# Fitting an Antibody to an ArsR-Type Domain

How does one binding surface satisfy both oily side chains, which favor burial, and charged or polar ones, which need partners when they lose their water? This site on an HTH arsR-type domain-containing protein mixes both kinds.

Target sequence: MTTEELRQHAGEATRLLKALANESRLMIMCNLAEGEMTVGQLNGVIPLSQSALSQHLALLRRDGLVKTRREAQTIYYSLIEGPASQVIQILHDIYCPSLG

Starting antibody Fv: VH: QITLKESGPTLVKPTQTLTLTCTVSGFSLTEYNVHWIRQPPGKALEWLGVILWFGSKRYNAAFMSRLTITKDNSKNQVVLTMNNMDPVDTATYYCARLAPGTRAFGYWGQGTLVTVSS VL: DIQMTQSPSSLSASVGDRVTITCKASQDILFLLAWYQQKPGKAPKLLIYDASTRHTGVPDRFSGSGYGTDFTFTISSLQPEDIATYFCQQGIIGSRTFGQGTKLEIK

Co-folded model of the target and the binder:
Amino acid sequence: MTTEELRQHAGEATRLLKALANESRLMIMCNLAEGEMTVGQLNGVIPLSQSALSQHLALLRRDGLVKTRREAQTIYYSLIEGPASQVIQILHDIYCPSLG
Amino acid sequence: QITLKESGPTLVKPTQTLTLTCTVSGFSLTEYNVHWIRQPPGKALEWLGVILWFGSKRYNAAFMSRLTITKDNSKNQVVLTMNNMDPVDTATYYCARLAPGTRAFGYWGQGTLVTVSS
Amino acid sequence: DIQMTQSPSSLSASVGDRVTITCKASQDILFLLAWYQQKPGKAPKLLIYDASTRHTGVPDRFSGSGYGTDFTFTISSLQPEDIATYFCQQGIIGSRTFGQGTKLEIK
Repeated sequence: MTTEELRQHAGEATRLLKALANESRLMIMCNLAEGEMTVGQLNGVIPLSQSALSQHLALLRRDGLVKTRREAQTIYYSLIEGPASQVIQILHDIYCPSLG
Repeated sequence: QITLKESGPTLVKPTQTLTLTCTVSGFSLTEYNVHWIRQPPGKALEWLGVILWFGSKRYNAAFMSRLTITKDNSKNQVVLTMNNMDPVDTATYYCARLAPGTRAFGYWGQGTLVTVSS
Repeated sequence: DIQMTQSPSSLSASVGDRVTITCKASQDILFLLAWYQQKPGKAPKLLIYDASTRHTGVPDRFSGSGYGTDFTFTISSLQPEDIATYFCQQGIIGSRTFGQGTKLEIK
């Protein structure tokens, strides 16, 4: 691995860590690890205003960390498999060992 | 159609290791988590643990020292391994999956009774 | 661990009766409670999730209510096929626990 390749990988990792470095976004990711949820269901378990929650979900979706599916008039959010889900896996193992 | 089915030995001797396999159909192990739950005769259900779709595992603290859950996505199999079995571990063992968009178990295997006895 | 305590442990009622079962959680579980029906030798069947939402295909006579720690399950008009054990389950992040069950019999 060249020094330039290491710098590029460090940049990608930093961007990922910045996307995850927020208590509200970590709570969203941890909840979605158990399975897909609607905004209403997420709002029922995360103490945020609906507008603040929607802003965090939009950021996570823009960064490719969550995805949506539509069933009739209902939108379900879920995690996208990738580096972020692996980081969430490690954090779950350290801080949330009984998360189902 | 979504199905789960438990298979493995029905009789295990004390101190032996139990290995149960859950074979799933109608959904992908890369998209859905699979849970293990047991029920001792005449008693409440006990949640044992889960393997997440991205490979993470979570165990009930009461069992985590002797419990391992693994999976093979291509074979549609989830495997429960429980070491050092004791007669108190006699139970019907289920694998289960959440109903979509819920935290409740909408899909269950038929269960397999495992008796731990000399 | 969050303990789930059901009342009563058993009950007997006539066809057409209204049946009520309660479940108490040892800690606040918000709305994250499910109710199951289990017949002898069978796997549990999901009836109610999120405290009050009926699962697909569940008859209207089954309902649930509650929030926080106190939850109620009701069969509005008992039918002969409702003989079973009923139990609750909490689904808060980090743990899963089940109530001990209520055996329901028809007089």

Antibody residues are marked HC (heavy chain) or LC (light chain) and numbered sequentially along each chain; unmarked residues are the target's. Every structure and outcome here is a model's prediction, not a laboratory measurement. Each round modifies the current lead, initially the starting Fv, and only substitutions that improve on it carry forward.

## Round 1

HC Gly55, in CDR-H2, only grazes Gln89. What does adding a hydroxyl with G55S do?

Predicted binding is essentially unchanged. Nearby contacts shift, but the serine finds no lasting partner, which may be why it matters little.

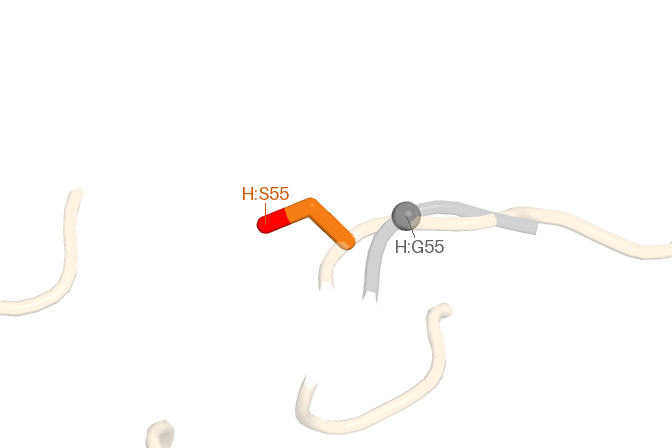
HC G55S, old residue gray and new orange, with no target residue (blue in other close-ups) near enough to draw. Each close-up shows one of several predicted models, with close polar atoms joined by dashes; the text goes by what most predictions agree on, which may be fewer bonds.

## Round 2

In CDR-H3, HC Gly101 hydrogen-bonds to Gln41 through its backbone, while HC Arg103 bonds to Asn31 and rests against Glu34. How do G101F and R103N fare together?

They underperform badly in silico, and the model cannot place the antibody reliably. Added bulk or lost positive charge could be responsible.

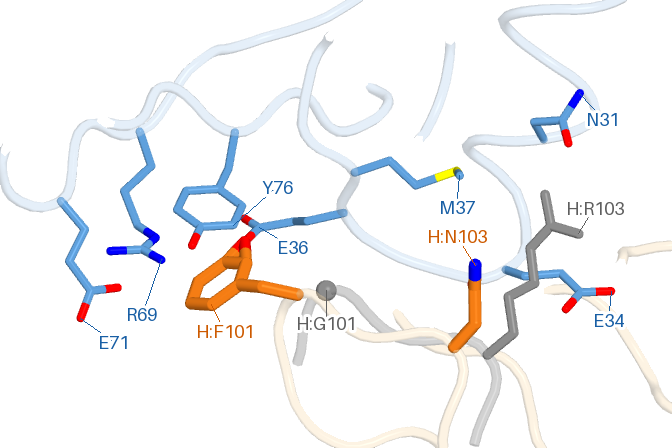
HC G101F and R103N near Asn31, Glu34, Glu36 and Tyr76.

## Round 3

HC Phe54, in CDR-H2, lies against Ala33, Ser85 and Gln89. What happens when F54Q offers them an amide?

The predicted loss is large, with no dependable binding geometry. A flexible, polar glutamine probably cannot replace the ring's broad packing surface.

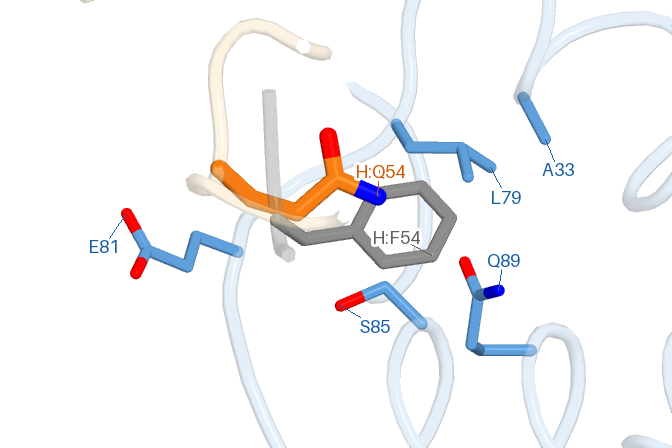
HC F54Q among Ala33, Ser85 and Gln89.

## Round 4

HC Gly101 holds Gln41 by backbone alone. What comes of giving it a ring through G101H?

The result is a computed tie. Histidine keeps that bond, hydrogen-bonds to Glu36 and packs against Glu36 and Tyr76. Bonds from HC Asn33 to Glu34 and LC Asp50 to Gln41 disappear, perhaps cancelling the benefit.

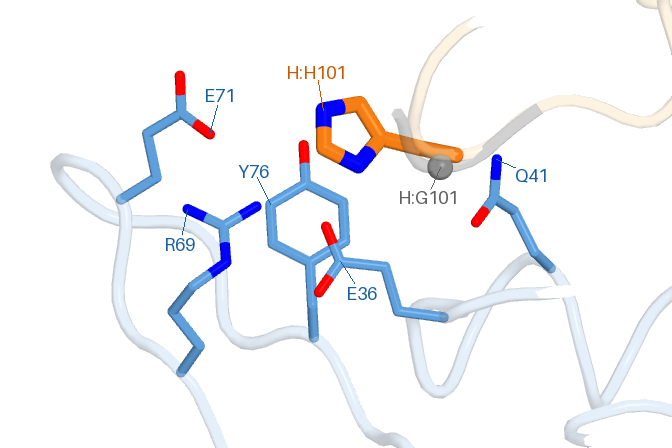
HC G101H beside Glu36, Gln41 and Tyr76.

## Round 5

LC Phe31, in CDR-L1, covers Gly44 and Val45 on a target helix. How does F31I, another hydrophobe, compare?

It is far less likely to bind, by the model, and no convincing complex emerges. Glycine leaves the helix backbone exposed, and a flat ring plausibly covers it better than a branched chain.

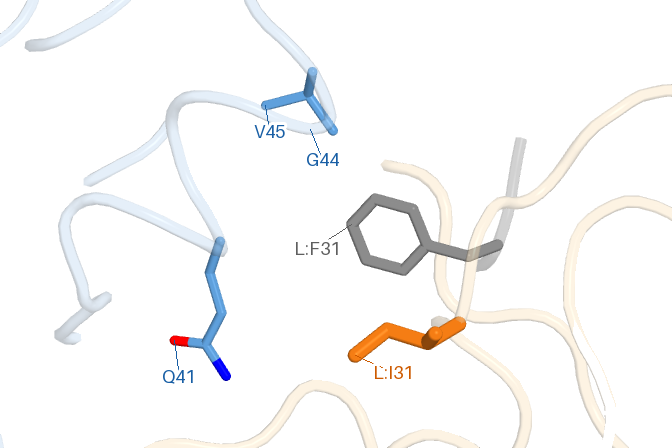
LC F31I facing Gln41, Gly44 and Val45.

## Round 6

Next door, LC Leu30 touches Val45. What does a positive charge, L30K, do here?

The prediction hardly moves, so leucine stays. Lysine leans on Gly44 instead, while LC Phe31 loses Val45 and HC Arg103 loses its packing with Glu34, apparently at little net cost.

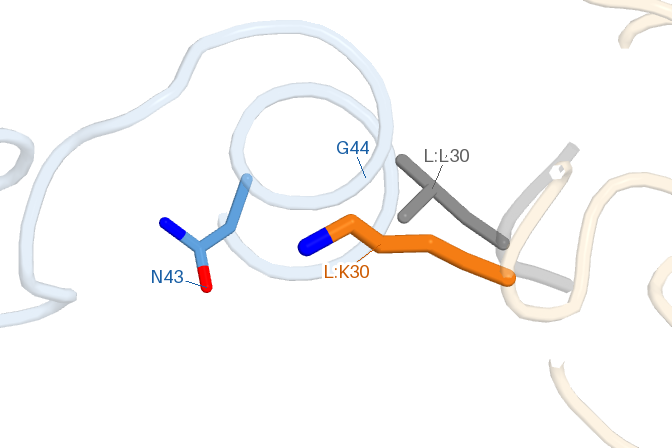
LC L30K near Asn43 and Gly44, with the old binder overlaid on the new pose.

## Round 7

HC Trp53, in CDR-H2, sits against Leu79 and Glu81. What follows from shrinking its ring system with W53F?

A large predicted gain follows, making this the current lead. Phenylalanine keeps both partners, and HC Phe54 now reaches Glu81, although HC Arg58 loses its bond to His92. The smaller ring may let the adjacent aromatics settle more comfortably.

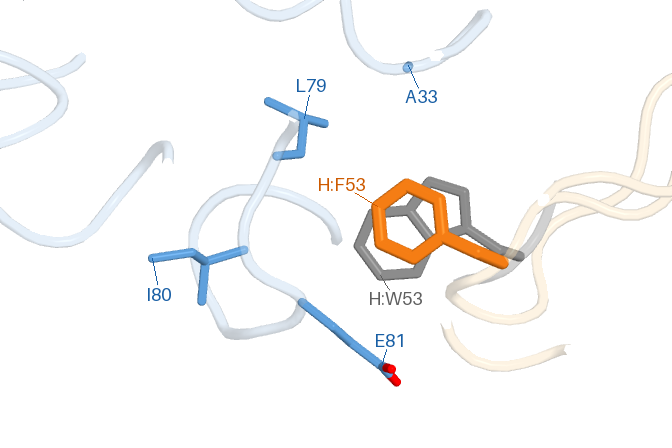
HC W53F against Leu79, Ile80 and Glu81.

## Round 8

HC Phe53 now occupies that spot on Leu79 and Glu81. What about going smaller again, with F53I?

This is predicted to diminish binding. Isoleucine only skims both residues, although HC Phe54 picks up Leu79. It seems to lack the ring's reach.

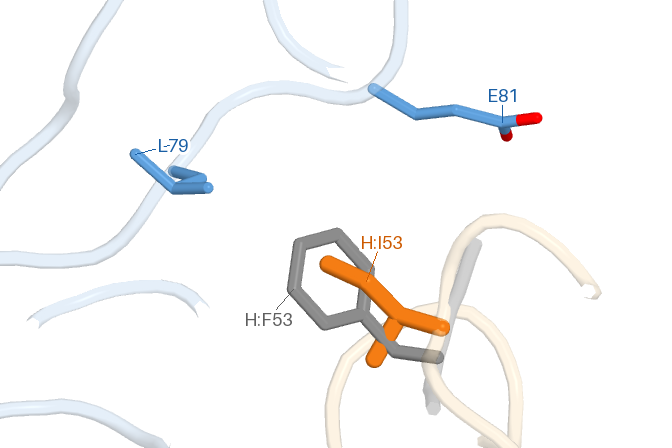
HC F53I beside Leu79 and Glu81.

## Round 9

LC Ile92, in CDR-L3, has no persistent contact with the target. Does the unbranched side chain of I92M make a difference?

It outperforms the current lead in silico and is kept. Methionine has no stable target partner either, but LC Phe31 gains Gln41. An indirect effect on loop packing is possible, though the contacts do not establish it.

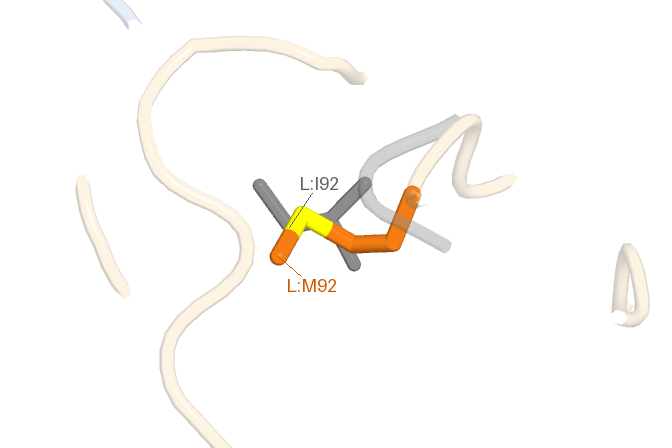
LC I92M, with no target residue close enough to show.

## Round 10

HC Arg103 bonds to Asn31 and lies along Glu34. What does reversing its charge with R103E do?

Predicted binding falls sharply, leaving no trustworthy pose. Repulsion from Glu34 and nearby Glu36 is a likely contributor, and the loss of arginine itself would also fit round 2.

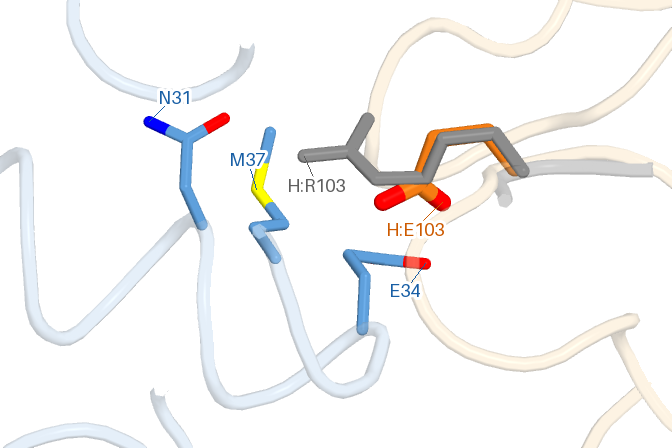
HC R103E overlaid on the earlier design's pose, near Asn31, Glu34 and Met37.

## Round 11

In CDR-L3, LC Ser95 shares a backbone hydrogen bond with Leu99, and LC Arg96 forms a salt bridge with Glu34. What do the conservative substitutions S95T and R96K change?

Together they are predicted to boost binding, and both carry forward. The old interactions survive, and threonine adds a side-chain bond to Leu99's backbone. That may help, but neither substitution can be credited alone.

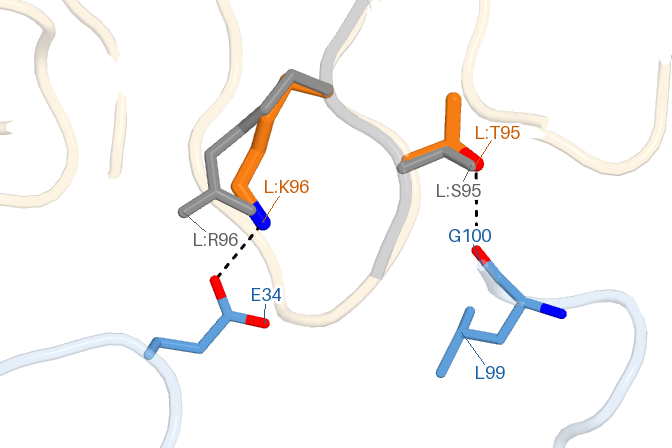
LC S95T and R96K with Glu34, Leu99 and Gly100.

## Round 12

HC Phe53 still contacts Leu79 and Glu81. With the light chain altered, how does the reversal F53W fare?

It underperforms in silico, even though tryptophan adds Ile80 to those partners. As in round 7, fit appears to matter more than size.

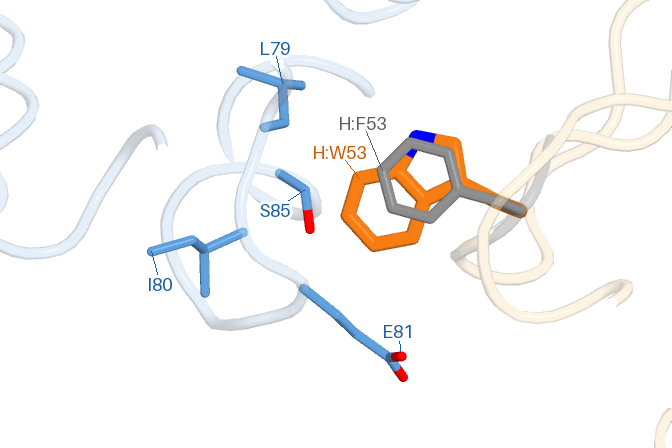
HC F53W near Leu79, Ile80 and Glu81.

## Round 13

LC Leu30 still rests on Val45. What does L30K do in this background?

This time it brings a predicted gain and joins the current lead. Lysine merely brushes Gly44 and Val45, but HC Phe54 gains Leu79, HC Ala61 meets Ser98, and the HC Gly101 backbone bonds to Glu36. Some heavy-chain polar contacts with Asn31 and Glu34 are lost. Given round 6, the benefit probably depends on the intervening substitutions.

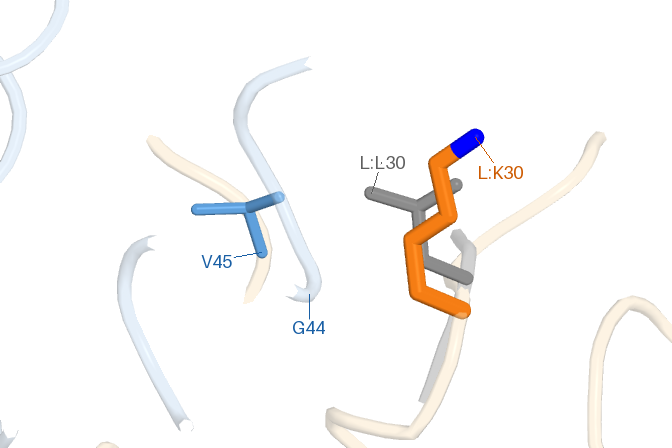
LC L30K beside Gly44 and Val45.

## Round 14

LC Lys30 sits at the fringe of Gly44 and Val45. Does a different cation, K30R, matter?

The model rates the two about equally, and lysine stays. Arginine is just as loosely engaged, suggesting that the charged group's shape is unimportant here.

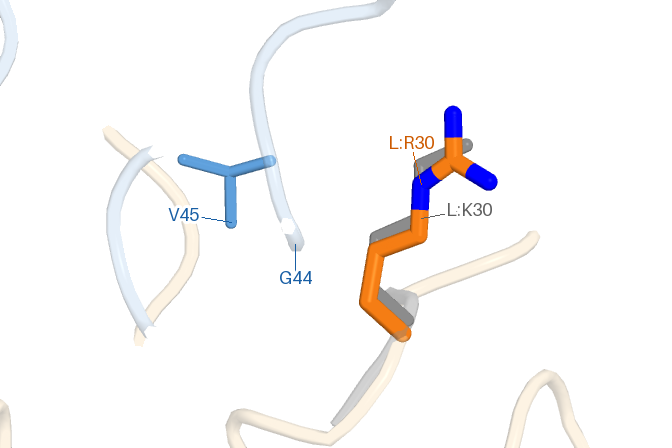
LC K30R beside Gly44 and Val45.

## Round 15

In CDR-H2, HC Phe54 nestles among Ala33, Leu79, Glu81 and Ser85, while HC Tyr59 grazes Pro97 and Gly100. What happens when F54Y and Y59W enlarge both?

The pair gives a predicted loss. The new tyrosine keeps phenylalanine's partners and the tryptophan skims Leu99 and Gly100, but HC Trp47 loses Gly100 and LC Thr95 loses its bonds to Leu99. A disturbed hold on the target's tail may explain it, with either substitution responsible.

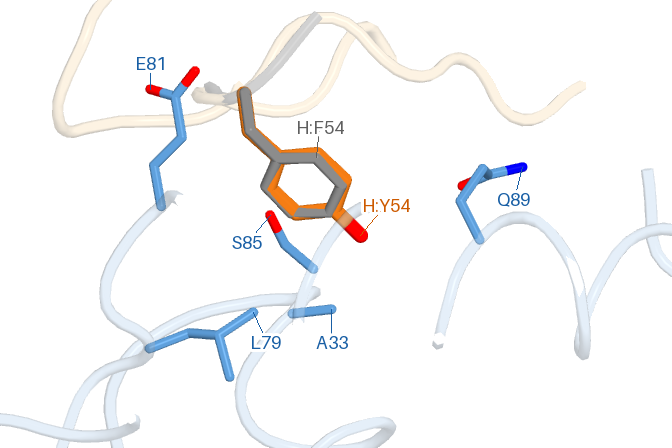
HC F54Y among Ala33, Leu79, Glu81 and Ser85.

## Round 16

The HC Gly101 backbone now bonds to Glu36 and Gln41, and LC Leu32, in CDR-L1, touches Val45. How does HC G101H combine with LC L32W?

The variant is much less likely to bind, by the model. Yet histidine engages Glu36, Arg69 and Tyr76, and tryptophan spans Met37, Gln41 and Val45. With mixed changes elsewhere, the contacts do not explain the drop. Round 4 casts suspicion on tryptophan, but its background was different.

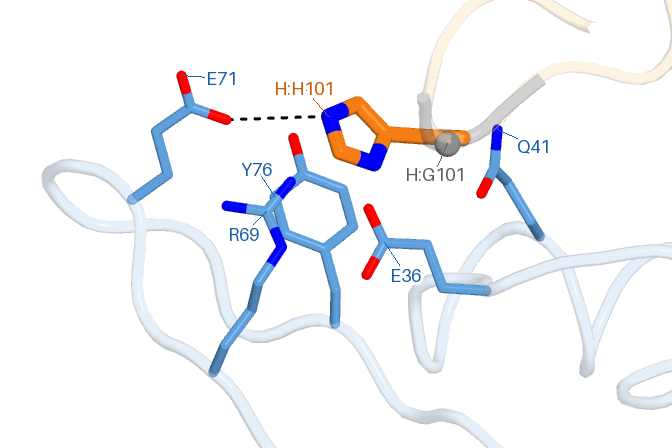
HC G101H near Glu36, Gln41, Arg69 and Tyr76.

## Round 17

LC Asp50, in CDR-L2, hydrogen-bonds to Gln41. How does D50R suit this partly acidic site?

It is predicted to diminish binding greatly. Arginine touches Gln41 without the bond. The heavy chain gains contacts with Glu34 and Glu36 but loses some with Leu79, Ser98 and Gly100. Replacing a short acceptor with a long donor may shift the whole interface.

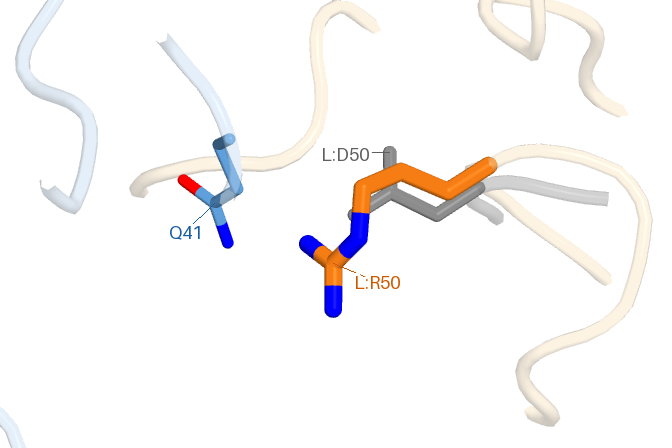
LC D50R next to Gln41.

## Round 18

In CDR-H2, HC Leu52 hardly reaches Ala33 and Gln89, while HC Phe53 covers Leu79 and Glu81. What if L52Y and F53L move the aromatic ring over by one position?

The combination underperforms in silico. Tyrosine packs against Ala33, Glu34 and His92 and bonds to Glu34, but the new leucine loses Leu79 and scarcely meets Glu81. This echoes round 8, although the two effects cannot be separated.

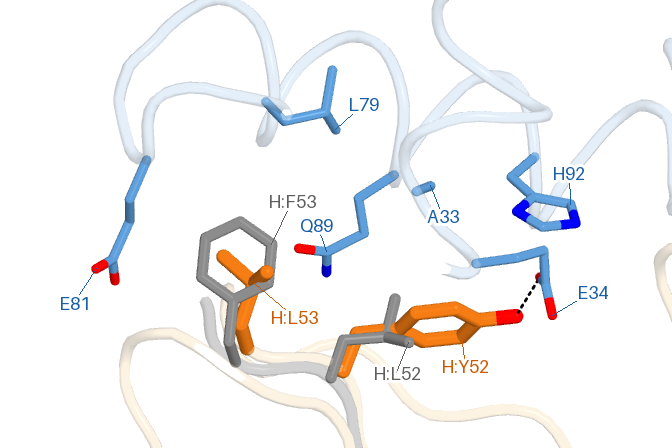
HC L52Y and F53L with Ala33, Glu34, Leu79, Glu81 and His92.

## What this target wants

The best design comes from round 13 and far outperforms the start in silico, with a confidently modelled interface. It carries HC W53F and LC L30K, I92M, S95T and R96K.

Its sequence: VH: QITLKESGPTLVKPTQTLTLTCTVSGFSLTEYNVHWIRQPPGKALEWLGVILFFGSKRYNAAFMSRLTITKDNSKNQVVLTMNNMDPVDTATYYCARLAPGTRAFGYWGQGTLVTVSS VL: DIQMTQSPSSLSASVGDRVTITCKASQDIKFLLAWYQQKPGKAPKLLIYDASTRHTGVPDRFSGSGYGTDFTFTISSLQPEDIATYFCQQGMIGTKTFGQGTKLEIK

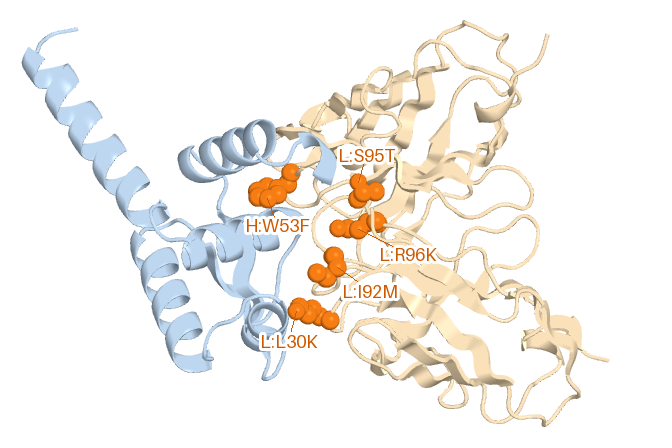
The final complex, with the target pale blue, the binder pale orange and side chains that differ from the start as orange spheres.

The predictions favor phenyl rings for packing: HC Phe53 on Leu79 and Glu81, HC Phe54 by Ala33 and Ser85, and LC Phe31 over Gly44 and Val45. They favor cations, HC Arg103 and LC Lys96, around Glu34, and compact hydrogen-bonding residues elsewhere: LC Asp50 for Gln41 and LC Thr95 for Leu99's backbone. LC Met92 and a cation at LC position 30 appear to help indirectly, the latter depending on background.

They disfavor replacing those rings with aliphatic or amide side chains, tryptophan at HC position 53, and charge reversal at HC Arg103 or LC Asp50. Larger side chains often touch more of this target, but that alone does not improve predicted binding.